Interviewer: The starting design is a nanobody against the molybdopterin synthase sulfur carrier subunit from Nocardioides.

The target sequence is: MNETEVIRVRYWAAARSAAGVAEETVAVPGPVSLTALREELLARHPDGRLGDVVKVCSVLVGDRPVSSGDPAEVVVRPGETVEFLPPFAGG

The starting binder is: EVQLVESGGGLVQPGRSLTLSCAASGFTISDALMGWYRQAPGKQRELVAAITILELMYADSVKGRFTISRDNAKNSIYLQMNSLRPEDTALYYCAALLNDGGLVLYWGQGTQVTVSS

Here is the predicted structure of the unmutated complex.
């Protein structure tokens, strides 16, 4: 039996402007990689603006920032919230 | 050691105002995304307002009522909360996102805001 569970995605600042919404949900059957999640979100926003912004965003999964490691190794589970935060330092 | 210390929470009637303060130590706030999050019981923690060197950001539910500000000399941020509503009731956290040997999110202890008749 497939129960639909969701990952909540929140967009900040330039990411919100590029997405056109502050928040959306992605129904998933179980844990997914951050890479797979980003591909799904970009597919939902085909005008390309979100893709350009998320490339430079800091990402939080729950209260955990995603380090500079491999995003394919980052697992996002149903019930978690992923936040896209544009750059905050000028450097 | 990075520390964030909130103050200014309390119990207030609807329509009233509060000012929250967050004193930071161990880093310079201009190097960080500084923000206020809130968490009501049974709800997910949400980012309410944030400030960087580049821009101010607000959640739609508080825009026009809350104002985030920064005082670099005191290494502190503030949240002026006007026209408070019962739905603003939450534990409010100061948060800092900065690069400290990798990207790290730091949290204060939280200060309770209760808006009730």
């Amino acid at each position: 039996m497939n129960e639909t569970e969701v990952i909540r995605v929140r967009y900040w600042a330039a990411a919100r402007s590029a997405a056109g919404v502050a928040e959306e949900t992605v129904a998933v059957p179980g844990p997914v990689s951050l890479t797979a999640l980003r591909e799904e979100l970009l597919a939902r926003h085909p005008d390309g603006r979100l893709g350009d912004v998320v490339k430079v965003c800091s990402v939080l999964v729950g209260d955990r920032p995603v380090s500079s490691g491999d995003p394919a190794e980052v697992v996002v589970r149903p019930g978690e919230t992923v936040e896209f935060l544009p750059p905050f330092a000028g450097g | 050691e990075v520390q964030l210390v909130e103050s200014g929470g309390g119990l207030v009637q609807p329509g009233r105002s509060l000012t929250l303060s967050c004193a930071a130590s161990g880093f310079t706030i201009s190097d960080a995304l500084m923000g206020w999050y809130r968490q009501a019981p049974g709800k997910q923690r949400e980012l309410v307002a944030a400030i960087t060197i580049l821009e101010l950001m607000y959640a739609d539910s508080v825009k026009g009522r809350f104002t985030i500000s920064r005082d670099n000399a005191k290494n502190s941020i503030y949240l002026q909360m006007n026209s408070l509503r019962p739905e603003d009731t939450a534990l409010y956290y100061c948060a800092a996102l900065l690069n400290d040997g990798g990207l790290v999110l730091y949290w204060g202890q939280g200060t309770q805001v209760t808006v009730s008749s």

How does it sit?

Designer: The predictions don't settle on a placement. All structures and binding effects here are computed, so experiments might show something different. Residues are numbered sequentially along each chain, without an antibody numbering scheme.

Interviewer: Does mutating the binder's Leu98 to Gly, in CDR3, push predicted affinity up or down?

Designer: Down. Neither version has a reliable pose, so contacts can't explain it. Glycine may make the loop too flexible. Leu98 stays.

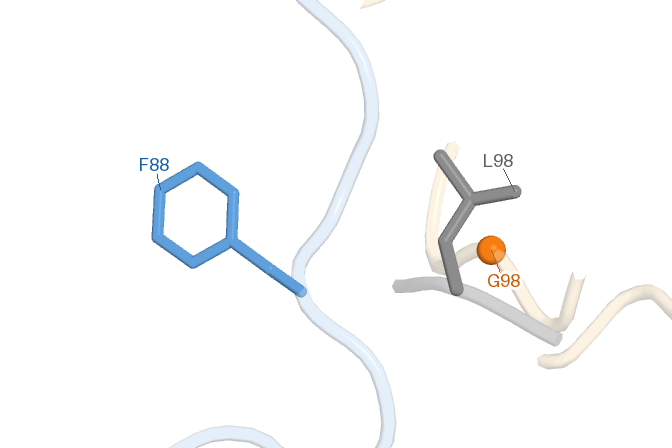
Leu98 to Gly near target Phe88, with the old binder laid onto the new pose, the old side chain gray, the new one orange and target residues blue. The close-ups each come from a single predicted structure, whose polar contacts are dashed; the text counts only contacts that most of the models share.

Interviewer: Is Ser30 to Leu, in CDR1, worth synthesizing for tighter binding?

Designer: Likely so, as predicted binding is far better. The binder now takes a definite pose, although Leu30 only grazes the target's Ala89, too little to explain the gain. The effect may be indirect, through loop shape. This becomes the best design so far.

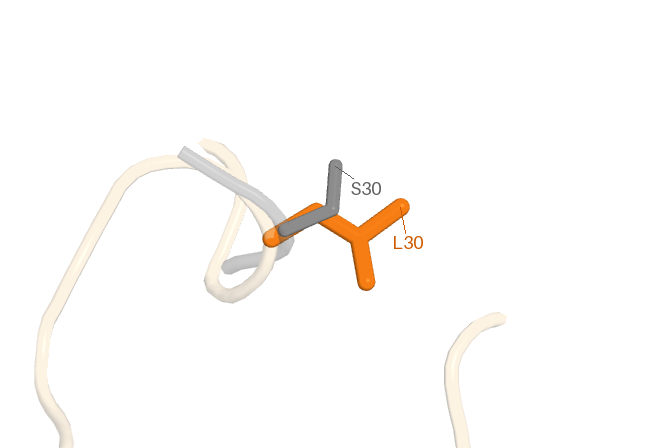
Ser30 to Leu, with no target residue close enough to draw.

Interviewer: So if I add Tyr58 to Thr, in CDR2, does binding go down?

Designer: No, it's predicted to go up. Either residue only brushes the target's Trp12 and Arg16, but the binder's Ala59 now rests against Trp12, while its Trp107 leaves target Asp63. A smaller side chain may let this stretch settle closer to Trp12. Thr58 is carried forward with Leu30.

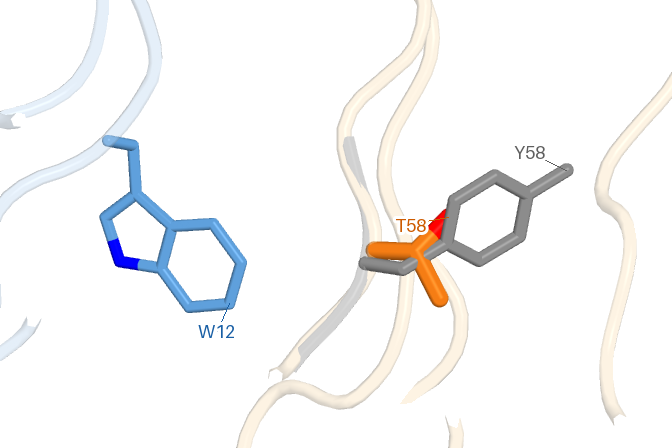
Tyr58 to Thr beside target Trp12.

Interviewer: Does Leu105 to Met, in CDR3, improve binding?

Designer: No, modelled binding is about the same. Leucine lies against the target's Leu60, Asp63 and Pro65, and methionine keeps Leu60 and Pro65. Binder Trp107 picks up target Asp63, while binder Leu97 loses target Leu60. Another hydrophobic side chain seems acceptable, but Leu105 stays.

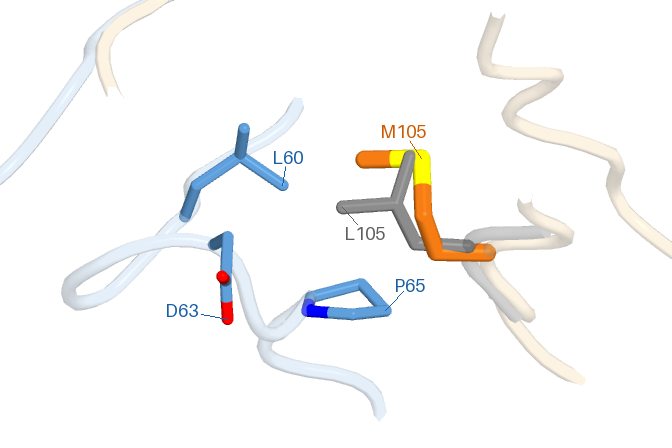
Leu105 to Met with target Leu60, Asp63 and Pro65.

Interviewer: Which way does Leu105 to Lys move affinity?

Designer: Sharply down, in the prediction. Of leucine's target partners, lysine keeps only Pro65. One might expect its positive charge to suit target Asp63, but no salt bridge appears. Since methionine is tolerated, the likely problem is putting a charge on a largely nonpolar patch.

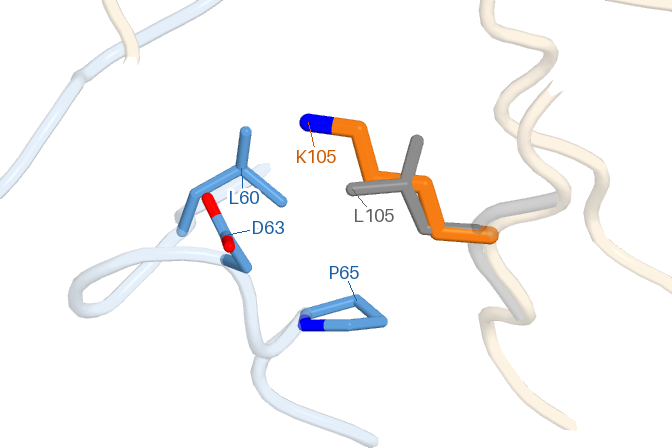
Leu105 to Lys with target Leu60, Asp63 and Pro65.

Interviewer: Would Asp31 to Tyr, in CDR1, be worth making?

Designer: No, it's expected to bind far worse. Tyrosine skims the target's Phe88 and Ala89 just as aspartate does, so the ring adds no real packing. Binder Trp107 gains target Asp63, but these contacts don't account for the loss.

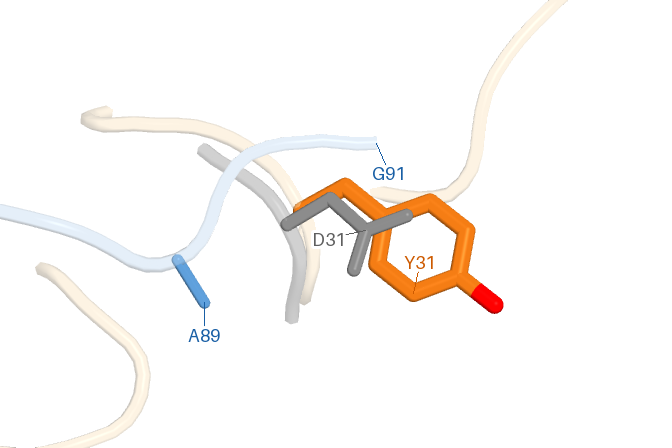
Asp31 to Tyr near target Ala89 and Gly91.

Interviewer: If I introduce Leu30 to Thr, does binding drop?

Designer: No, predicted binding holds steady. Neither residue keeps a lasting contact with the target in this background, which suggests the position doesn't need leucine's hydrophobic bulk. The best design so far keeps Leu30.

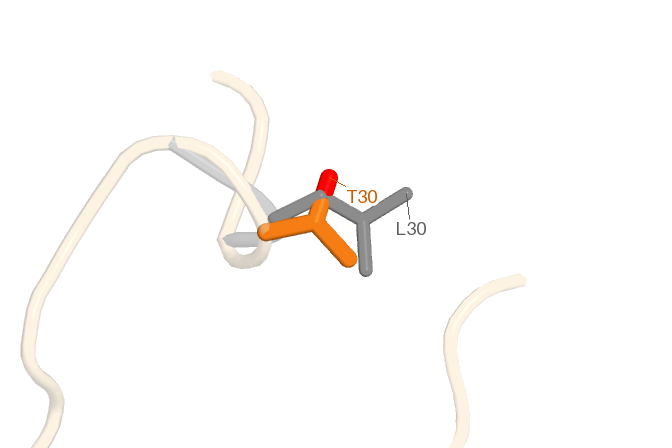
Leu30 to Thr, with no target residue near enough to show.

Interviewer: Is Asp31 to Pro an improvement?

Designer: No, a large computed regression. Where aspartate brushes the target's Phe88 and Ala89, proline sits against its terminal Gly90 and Gly91. Binder Trp107 gains target Asp63, and binder Leu105 loses target Leu60. Proline's rigid backbone may shift the fit at a cost the new contacts can't repay.

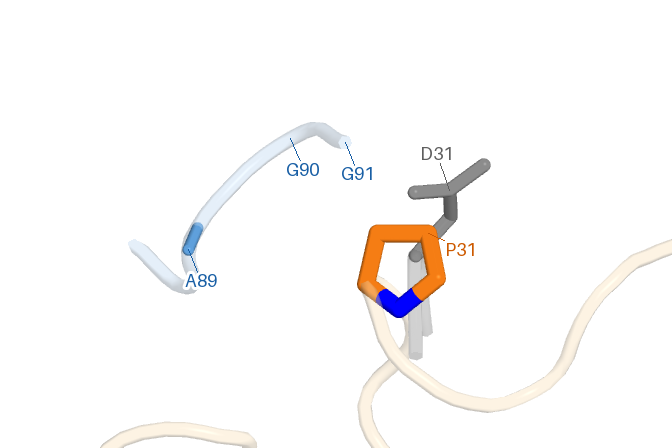
Asp31 to Pro near target Ala89, Gly90 and Gly91, with the old binder laid onto the new pose.

Interviewer: What's your view of Met57 to Gly, in CDR2: affinity up or down?

Designer: Down, as modelled. Methionine covers the target's Trp12, Ala13 and Pro86, whereas glycine hardly reaches Trp12. Elsewhere, binder Leu47 gains target Leu85, and binder Glu55 meets target Ala13 and hydrogen-bonds to the backbone of neighboring Ala14. Binder Gln44 loses its hydrogen bond to target Gly79. The gains apparently can't replace methionine's nonpolar packing.

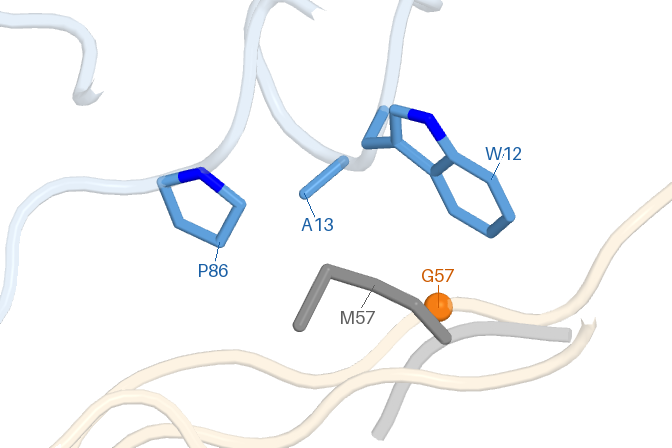
Met57 to Gly with target Trp12, Ala13 and Pro86.

Interviewer: Should I synthesize Leu98 to Thr if I want tighter binding?

Designer: No, it's predicted to bind worse. Both residues make only glancing contact with target Phe88. The binder's Asn99 gains Phe88 and its Trp107 gains target Asp63, so contacts leave the decline unexplained. With glycine also unfavorable, leucine may be supporting the shape of CDR3.

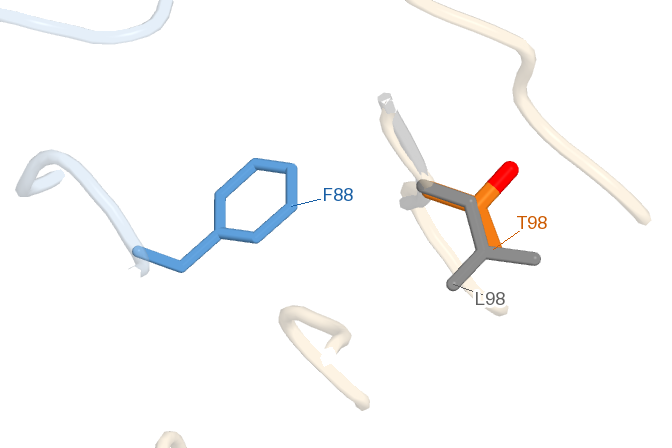
Leu98 to Thr near target Phe88.

Interviewer: And with Leu33 to Lys, in CDR1, does binding go down?

Designer: Yes, predicted binding drops steeply. Leucine nestles against the target's Leu85, Pro86 and Phe88, and with lysine the binder can't be placed reliably. Those nonpolar side chains probably offer nothing to compensate for taking a charge out of water.

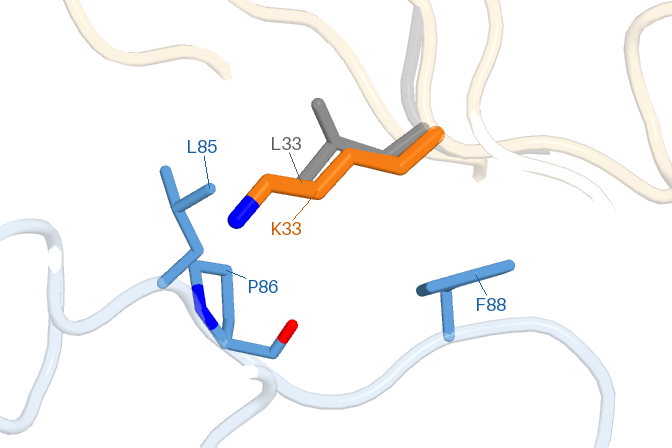
Leu33 to Lys, laid onto the earlier design's pose, with target Leu85, Pro86 and Phe88.

Interviewer: Does Leu97 to Asp, in CDR3, make a better binder?

Designer: No, a far worse one, by prediction. Leucine spans the target's Leu60, Pro65 and Phe88, while the aspartate design has no settled pose. A short, charged side chain is presumably a poor match for that hydrophobic surface.

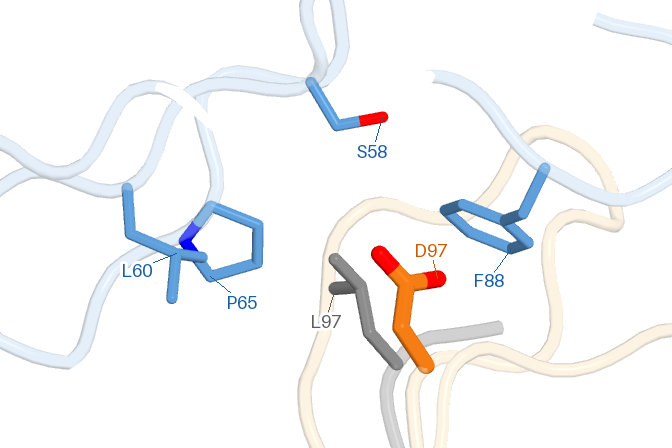
Leu97 to Asp, laid onto the earlier design's pose, with target Ser58, Leu60, Pro65 and Phe88.

Interviewer: Does Leu30 to Ile raise or lower affinity?

Designer: Neither, it seems from the prediction. Isoleucine just grazes target Ala89, where leucine has no consistent contact. Leucine, threonine and isoleucine fare alike, as might be expected at the interface's edge. Leu30 remains.

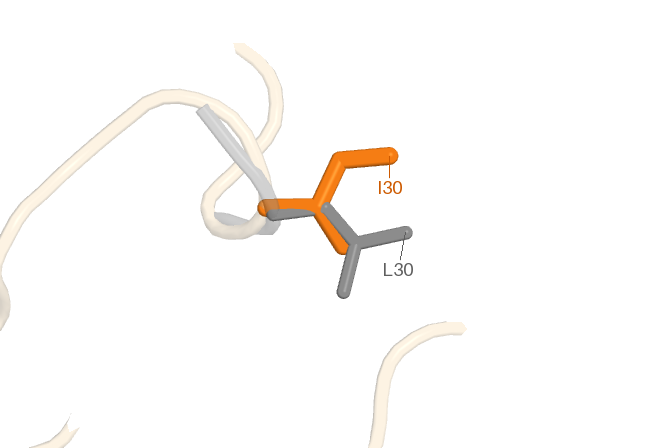
Leu30 to Ile, with no target residue within drawing range.

Interviewer: Is Ala59 to Trp, in CDR2, a design worth synthesizing?

Designer: Yes, probably, since it's predicted to bind better. Alanine contacts only the target's Trp12, while tryptophan also reaches its Arg10, Ala22 and Glu23. Binder Glu46 gains a salt bridge with Arg10 and binder Leu47 meets target Leu85, though binder Leu105 loses target Leu60. The broad ring plausibly covers surface that alanine leaves open. Trp59 joins Leu30 and Thr58 in the best design so far.

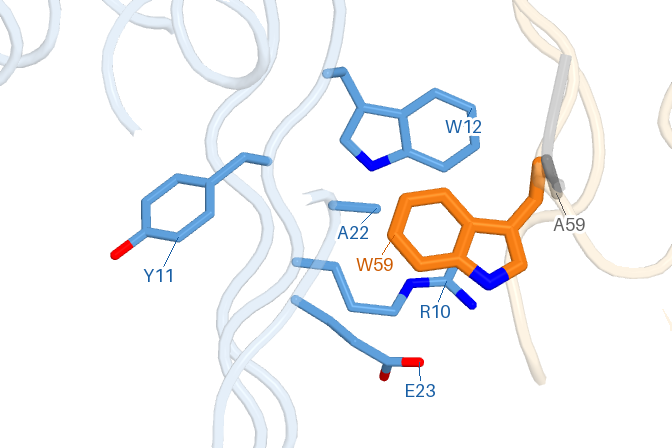
Ala59 to Trp with target Arg10, Tyr11, Trp12, Ala22 and Glu23.

Interviewer: If I put Asp31 to Pro into that design, does binding fall?

Designer: Yes, computed binding falls. Both residues make a backbone-to-backbone hydrogen bond with target Gly90, and proline also presses against it, so the contacts don't explain the drop. Given the tyrosine result too, aspartate's charge or its influence on the loop may matter.

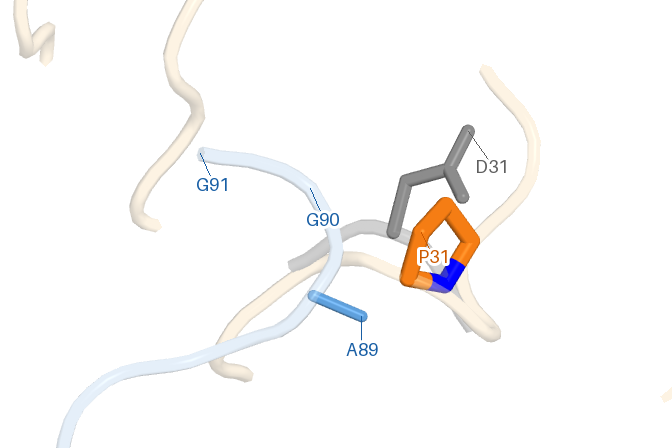
Asp31 to Pro with target Ala89, Gly90 and Gly91.

Interviewer: Does Ala32 to Val, in CDR1, represent an improvement?

Designer: No, a large predicted regression. Alanine lightly touches target Phe88, valine holds no stable contact, and binder Leu97 loses target Leu60. The branched side chain may crowd the binder's own loops and disturb their packing on the target.

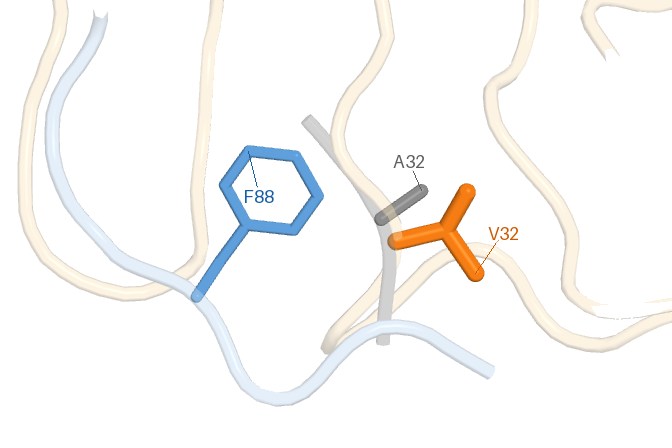
Ala32 to Val near target Phe88.

Interviewer: Would Glu55 to Arg, in CDR2, send affinity up or down?

Designer: Far down, according to the prediction. Glutamate leans on target Pro86, and with arginine no dependable pose emerges. Either reversed charge or added length could be responsible, but glutamate has no salt bridge to the target to lose, so the cause is uncertain.

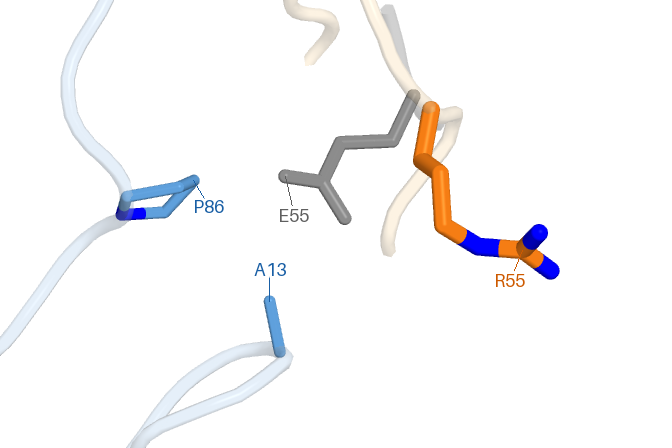
Glu55 to Arg, laid onto the earlier design's pose, with target Ala13 and Pro86.

Interviewer: Which design ranks best overall?

Designer: The one combining Ser30 to Leu, Tyr58 to Thr and Ala59 to Trp. It's predicted to bind far better than the start, with a confidently modelled interface.

Its sequence is: EVQLVESGGGLVQPGRSLTLSCAASGFTILDALMGWYRQAPGKQRELVAAITILELMTWDSVKGRFTISRDNAKNSIYLQMNSLRPEDTALYYCAALLNDGGLVLYWGQGTQVTVSS

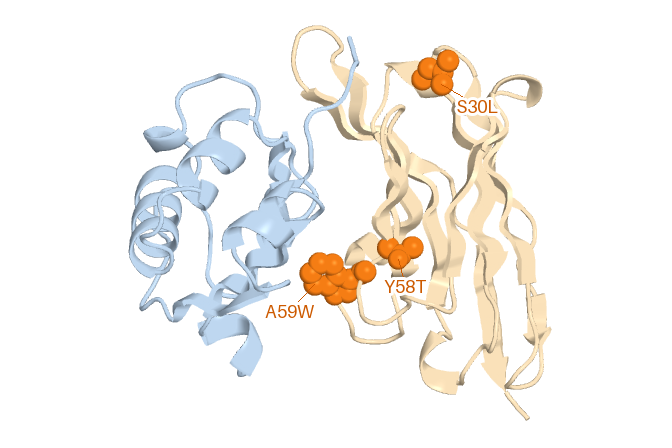
The whole final complex, with the target pale blue, the binder pale orange and side chains that differ from the start as orange spheres.

Interviewer: So what does this target want from a binder?

Designer: The predictions favor hydrophobic coverage of two areas. The target's Leu60, Pro65, Leu85 and Phe88 are met by the binder's Leu33, Leu97, Leu103 and Leu105, with methionine tolerated at 105. The area around target Trp12 is met by the binder's Leu47, Met57 and Trp59, with substantial side chains preferred at 57 and 59, and threonine over tyrosine between them.

Polar framework contacts accompany that packing. The binder's Arg45, Glu46 and Asp60 form salt bridges with the target's Asp63, Arg10 and Arg16, respectively, and binder Gln44 hydrogen-bonds to the backbone of target Gly79. No mutation tests these, or binder Leu47 and Leu103.

Binder positions with little side-chain contact matter too. The predictions favor leucine, isoleucine or threonine at 30, and keeping Asp31, Ala32, Glu55 and Leu98. They argue against lysine at 33 or 105, aspartate at 97, arginine at 55, glycine at 57, tyrosine or proline at 31, and valine's extra bulk at 32.